# Mutating a minibinder against holo-[acyl-carrier-protein] synthase

The target is holo-[acyl-carrier-protein] synthase from Clostridia.

Target sequence: MEIFVGTDIMEVERIKKILEKRPHFLERIFTEKEREFLRKKKNPWPHLAGFFSAKESVSKVLGTGIRGFSWQDIEIIHNEYGKPEVVLKGKAKAIAAEKGIKEIKLSISHTSDYAMSVAIAVGGENS

Starting binder sequence: MTREEHRADAEEFIRLVMELIEDASPARQLLIFNLWFEFAMEDYDRSDNPELSKAVAYEAYRRARRIIMRALRREQRRQRRRRQ

All structures and binding changes described here are computed predictions, not laboratory measurements.

## Side chains on binder helices 1 and 3

Problem. With the starting binder as the reference, what is the expected affinity change for the L20→W mutant?

Solution. A decrease is predicted, so the reference stays. L20, on binder helix 1, rests against target R14, I15, I18 and F52. Tryptophan reaches target M10 but gives up I15. Binder L16, I32 and W36 also lose contact with target I18, W71 and I15, respectively, although binder F13 gains target K21. The bulky indole probably keeps neighbouring side chains from settling against the target.

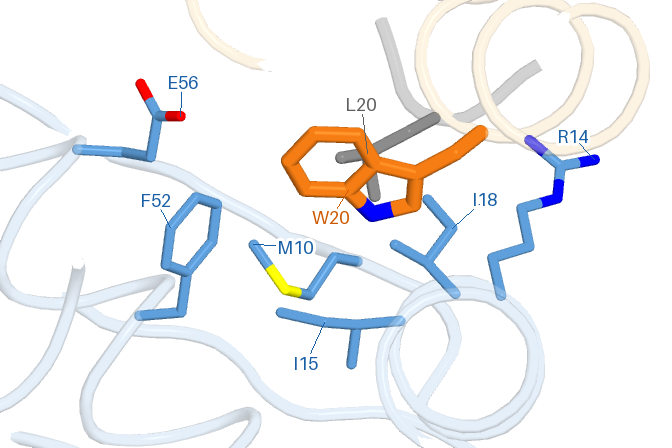
Binder L20→W, with the old side chain in gray, the new one in orange, and target M10, R14, I15, I18, F52 and E56 in blue. Dashes in these pictures mark polar contacts in a single prediction; the description keeps to bonds found in a majority of the models.

Problem. How does M69→L alter the way the binder recognises the target?

Solution. Predicted recognition is essentially unchanged, and the mutation is not kept. Position 69 lies on binder helix 3, where neither methionine nor leucine makes a lasting contact with the target.

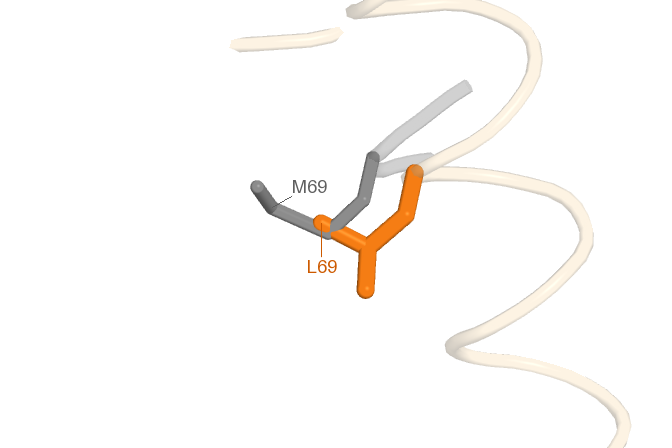
Binder M69→L, with no target residue near enough to be drawn.

## Charged contacts and binder helix 2

Problem. Would you expect E12→K with R28→K to loosen the binder's hold on the target?

Solution. Yes, the predicted hold loosens greatly, and the pair is dropped. In the reference, binder E12 on helix 1 forms a salt bridge with target K21. Binder R28 on helix 2 pairs with target E56, hydrogen-bonds to S59 and lies against K60. The mutant cannot be placed reliably on the target. Binder K12 might repel target K21, but this pair alone cannot apportion the loss.

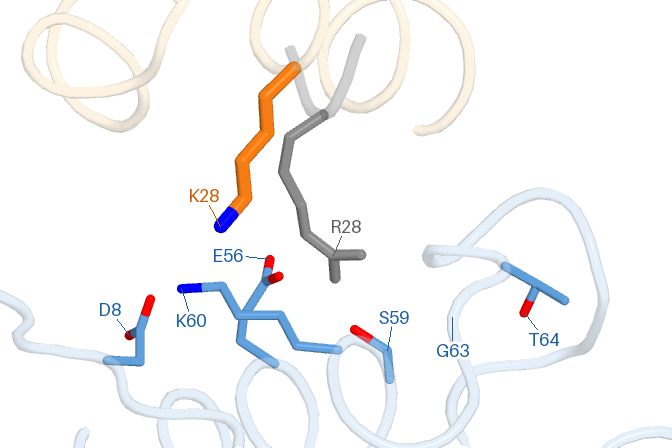
Binder R28→K, with target D8, E56, S59, K60, G63 and T64.

Problem. What affinity change is expected for E42→P?

Solution. A large decrease is predicted, so E42 stays. This helix 2 glutamate forms a salt bridge with the target's R28, whereas proline only leans against it. Binder L20 gains a contact with target M10. Proline has neither a charge nor a backbone amide hydrogen, so it probably disturbs the helix as well as removing the ion pair.

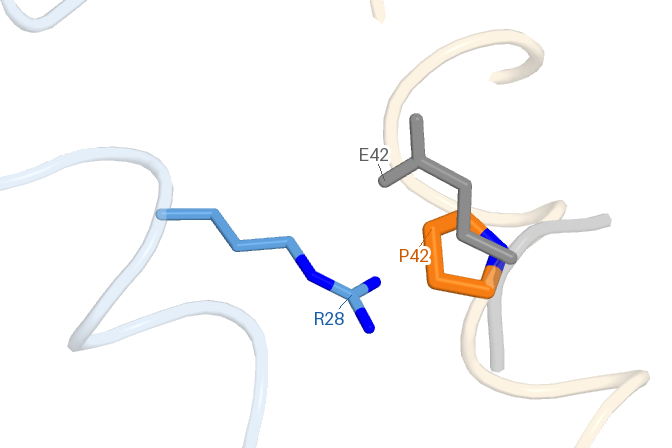
Binder E42→P beside target R28.

Problem. How do R28→Y and R46→E together alter recognition of the target?

Solution. Predicted recognition worsens, and neither is kept. Tyrosine still lies against target K60 and hydrogen-bonds to its backbone, but the links to target E56 and S59 are gone. Further along helix 2, R46→E removes a positive charge near the target's R28 without forming a stable contact. Losing the polar links plausibly outweighs the relief from repulsion, though the two effects are not separated.

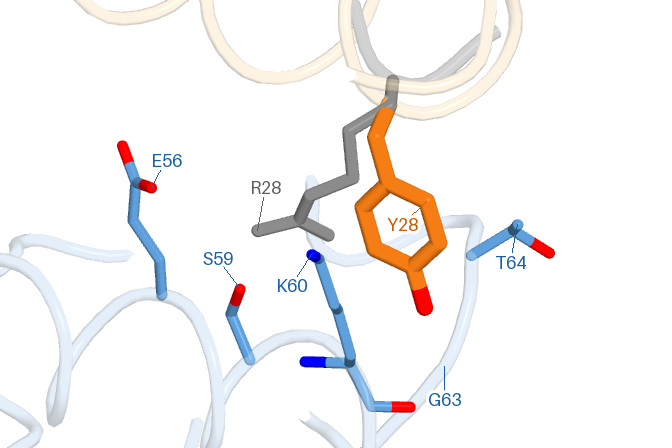
Binder R28→Y, with target E56, S59, K60, G63 and T64.

Problem. Would you expect F39→L with D43→E to loosen the binder's hold?

Solution. No, the predicted hold tightens, and this mutant becomes the reference. On helix 2, leucine keeps phenylalanine's packing against target F25, R28 and I29, while losing W71 and a backbone hydrogen bond to R28. Binder D43 hydrogen-bonds to target H24; the longer glutamate instead forms a salt bridge with target R22 and still touches F25. Binder L20 also trades target F52 for M10. The new ion pair may help, but neither mutation can be credited alone.

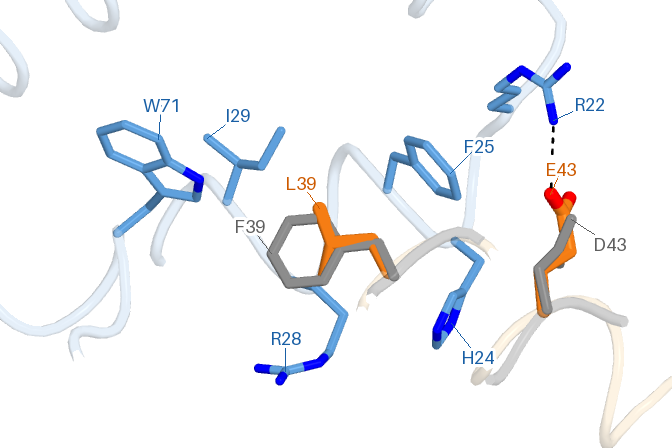
Binder F39→L and D43→E, with target R22, H24, F25, R28, I29 and W71.

## The hydrophobic patch and its polar borders

Problem. What is the expected affinity change for the L20→R mutant?

Solution. Predicted affinity falls sharply, so L20 stays. Leucine now touches target M10, R14 and I18. Arginine keeps M10 and forms salt bridges with target D8 and E56. Among other shifts, binder E22 loses its bridge to target R14, and binder W36 loses target L19. The new ion pairs apparently cannot repay the cost of putting a charge in place of hydrophobic packing.

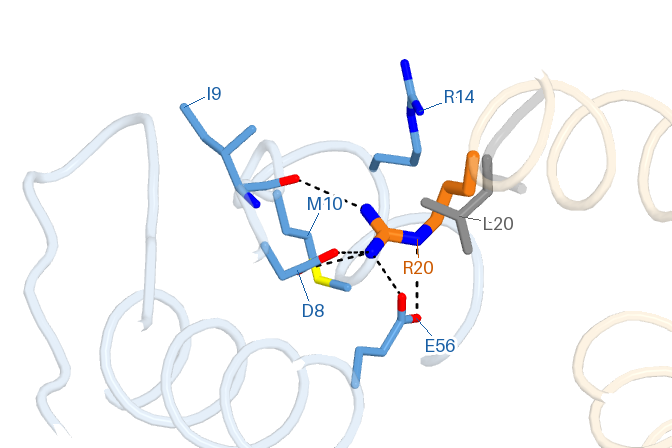
Binder L20→R, with the old binder laid onto the new pose, near target D8, I9, M10, R14 and E56.

Problem. How does D9→E alter the way the binder recognises the target?

Solution. Modelled recognition is about the same, and D9 is retained. This helix 1 aspartate pairs with target R22, while glutamate finds no steady partner. That salt bridge therefore seems to contribute little.

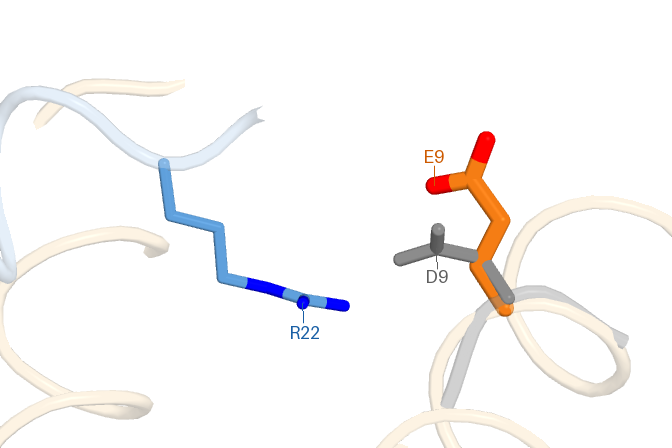
Binder D9→E beside target R22.

Problem. Would you expect R28→K alone to loosen the binder's hold?

Solution. Yes, it is predicted to loosen greatly, so arginine stays. The reference's contacts with target E56, S59 and K60 give way to an uncertain placement of the binder. Lysine preserves the charge, so arginine's reach and flat, hydrogen-bonding guanidinium group probably matter, despite the nearby positive charge of target K60. This mutation could by itself account for the earlier loss alongside E12→K.

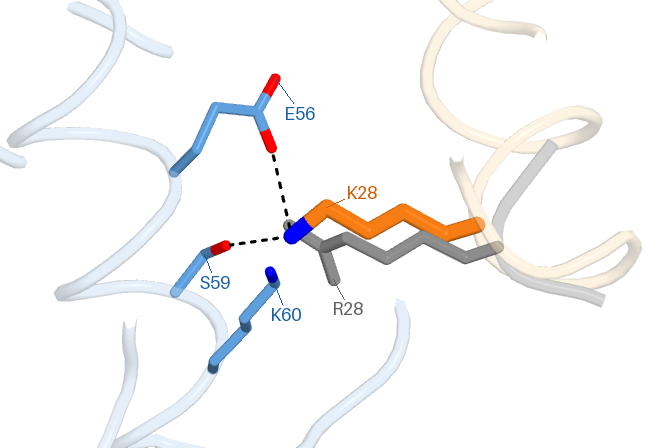
Binder R28→K, with target E56, S59 and K60.

Problem. What affinity change is expected for W36→Y?

Solution. A large decrease is predicted, and W36 is retained. From helix 2, tryptophan spans target I15, I18, L19, F25, I29 and F52. Tyrosine gains target W71 but loses I15, L19 and I29. The smaller, more polar ring probably fills this hydrophobic patch poorly. New links from binder D9 to target K21 and binder Y44 to target R22 do not compensate.

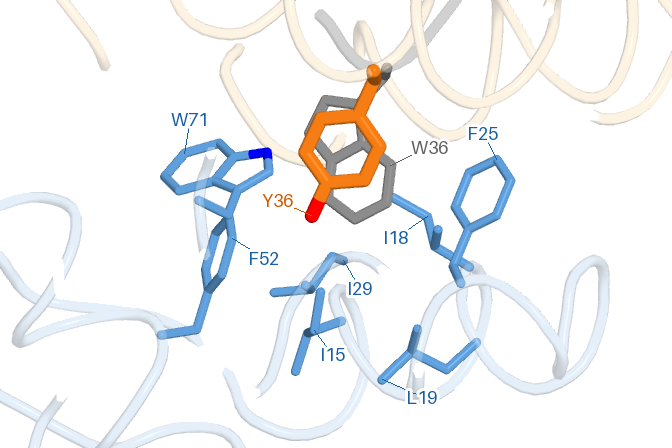
Binder W36→Y, with target I15, I18, L19, F25, I29, F52 and W71.

Problem. How does L20→F alter recognition of the target?

Solution. Predicted recognition hardly changes, so the reference stays. Phenylalanine keeps leucine's contacts with target M10, R14 and I18 and adds I15 and F52. Binder E19 and D23 gain salt bridges to target K17 and R14, respectively, yet the extra contacts bring no clear benefit. The site seems to accept a moderately large hydrophobic group more readily than tryptophan or arginine.

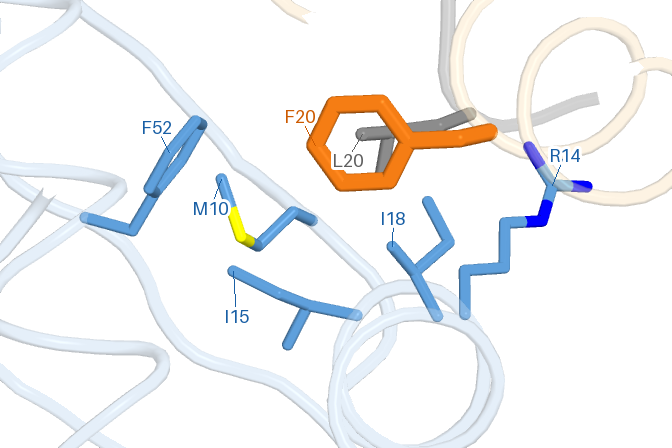
Binder L20→F, with target M10, R14, I15, I18 and F52.

## Around target R22, F25, E56 and W71

Problem. Would you expect I32→V with E43→F to loosen the binder's hold?

Solution. Yes, the computed hold is far weaker, and both are dropped. In the reference, binder I32 touches target W71, while binder E43 pairs with target R22 and touches F25. Valine shortens one helix 2 side chain, and phenylalanine removes the other's charge. The mutant has no dependable bound arrangement, so its contacts cannot tell us which matters more.

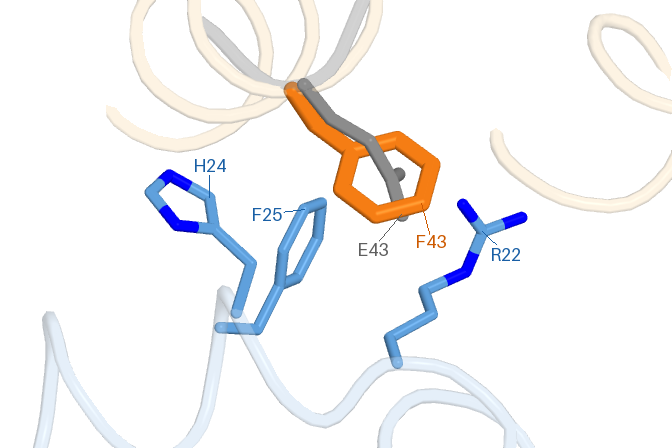
Binder E43→F, with the mutant laid onto the earlier design's pose, near target R22, H24 and F25.

Problem. What is the expected affinity change for the F13→W mutant?

Solution. A decrease is predicted, so F13 stays. On helix 1, phenylalanine nestles against target I18, R22 and F25. Tryptophan touches target K21 and R22, leaving both hydrophobic partners. Binder E43 also loses target F25, while binder Y44 gains a hydrogen bond to target R22. The larger ring probably cannot fit the same space.

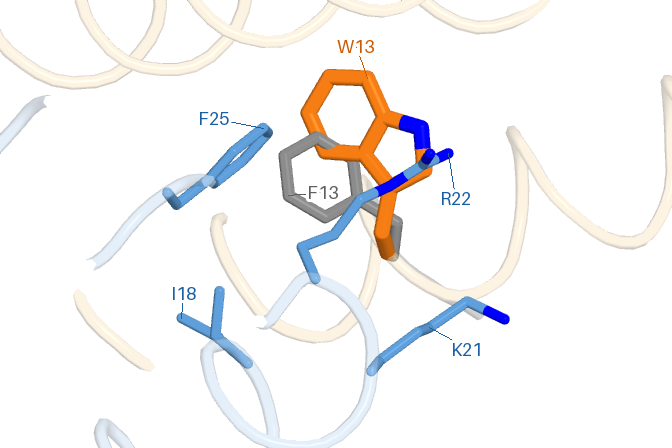
Binder F13→W, with target I18, K21, R22 and F25.

Problem. How does D9→W alter the way the binder recognises the target?

Solution. Predicted recognition worsens, and the mutation is dropped. The salt bridge from position 9 to target R22 disappears, and the binder adopts a different pose, with tryptophan against target I9, Y114 and M116. Since D9→E loses that bridge at no evident cost, the likelier cause is the large hydrophobic ring favoring another placement.

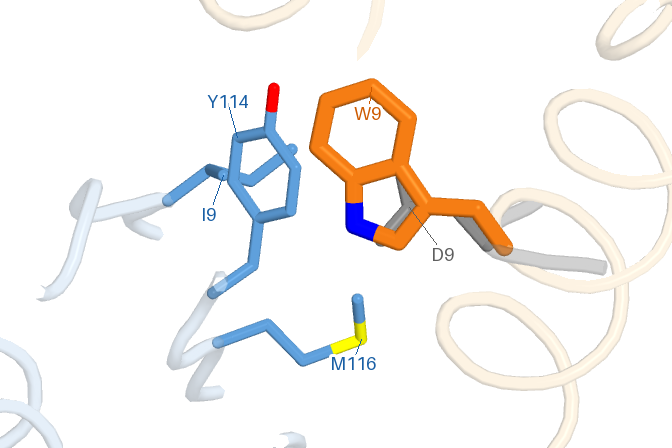
Binder D9→W, with the old binder laid onto the new pose, near target I9, Y114 and M116.

Problem. Would you expect E43→T to loosen the binder's hold?

Solution. Yes, the predicted hold loosens greatly, so E43 stays. Glutamate pairs with target R22 and rests against F25, whereas threonine only grazes target H24 and F25. Short, neutral and branched near the backbone, threonine cannot replace the salt bridge and may also suit the helix less well.

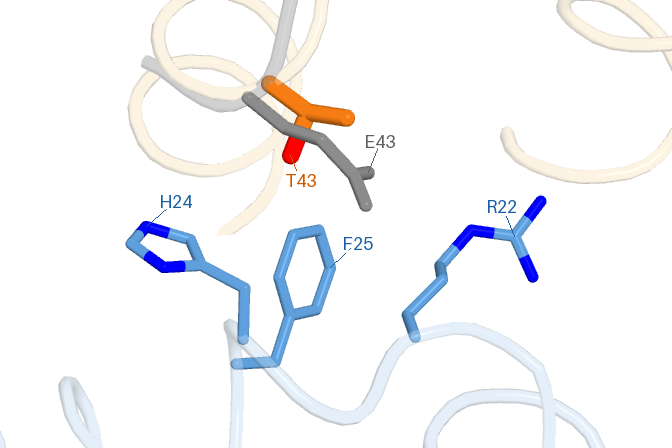
Binder E43→T, with target R22, H24 and F25.

Problem. What affinity change is expected for A40→Y with E42→D?

Solution. None to speak of is predicted, and neither is kept. On helix 2, alanine only brushes target F25, while tyrosine lies against target R22. Aspartate preserves position 42's salt bridge to the target's R28, and the binder's R28 gains a hydrogen bond to the backbone of target E56. Both mutations may be tolerated, or their effects may cancel.

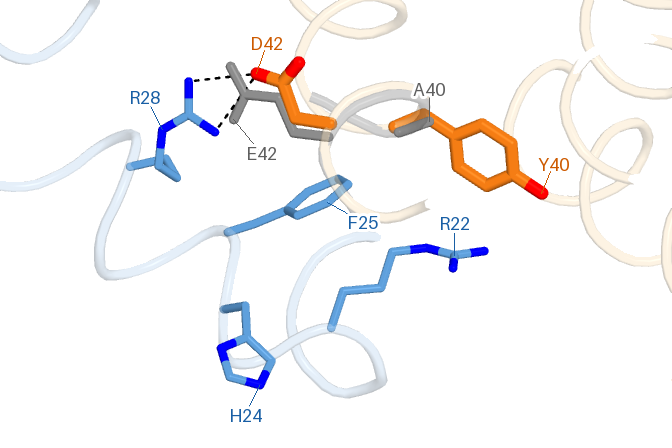
Binder E42→D and A40→Y, with target R22, H24, F25 and R28.

Problem. How does A40→L alter recognition of the target?

Solution. Predicted recognition improves, and this mutant becomes the reference. Alanine skims target F25, and leucine only skims R22 and F25, so direct contacts do not explain the gain. Elsewhere, binder E22 packs against target R14, binder D23 forms a salt bridge with it, and binder I32 meets target E56. Binder W36 and E43 lose target I15 and F25, respectively. A small adjustment in how the binder sits may be responsible.

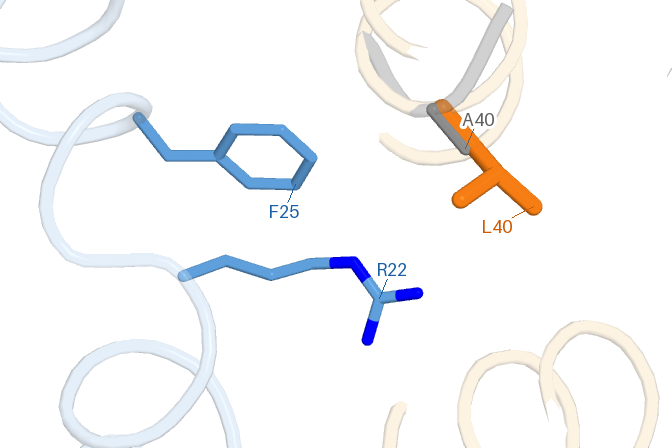
Binder A40→L, with target R22 and F25.

Problem. Would you expect I32→N to loosen the binder's hold?

Solution. No, the predicted hold tightens, and the mutation is kept. Isoleucine on helix 2 presses a nonpolar side chain against target E56, whereas asparagine hydrogen-bonds to it. Giving this charged residue a polar partner probably explains the gain, even though binder L20 loses target M10.

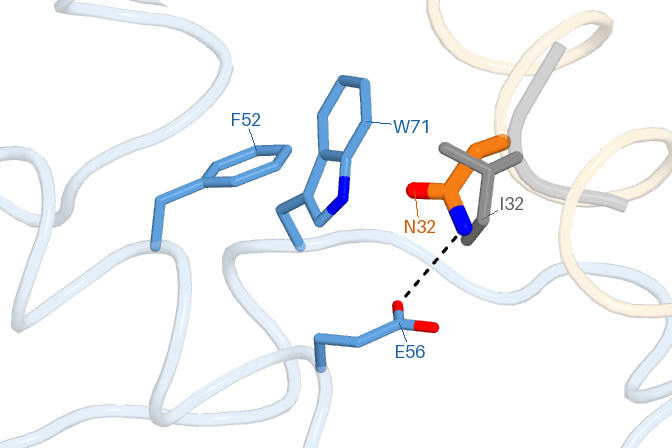
Binder I32→N, with target F52, E56 and W71.

## The whole interface

The best design carries I32→N, F39→L, A40→L and D43→E. It is predicted to bind far better than the starting binder, and its interface is modelled with confidence.

Final binder sequence: MTREEHRADAEEFIRLVMELIEDASPARQLLNFNLWFELLMEEYDRSDNPELSKAVAYEAYRRARRIIMRALRREQRRQRRRRQ

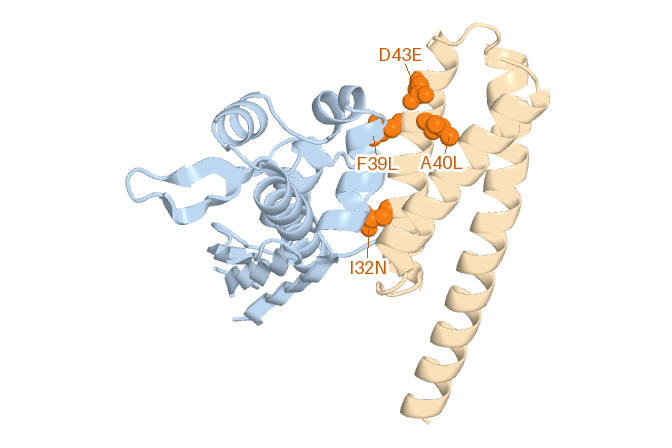
The final complex, with the target in pale blue, the binder in pale orange, and side chains that differ from the start as orange spheres.

The predictions favor a closely fitted hydrophobic centre. Binder W36 covers target I18, L19, F25, I29, F52 and W71, flanked by binder F13, L16, L35 and L39. Binder position 20 takes leucine or phenylalanine, and leucine is favored at 40 despite little direct contact.

Around that centre, they favor specific polar partners. Binder R28 and N32 both engage target E56, while acidic side chains face the target's arginines: binder E43 meets R22, binder E42 meets R28, and binder E19, E22 and D23 gather at R14.

On the binder, the predictions argue against tryptophan at 9, 13 or 20, arginine at 20, lysine at 28, tyrosine at 36, proline at 42 and threonine at 43. They favor side chains whose size, reach and polarity match the site over those that merely preserve a charge or add contacts.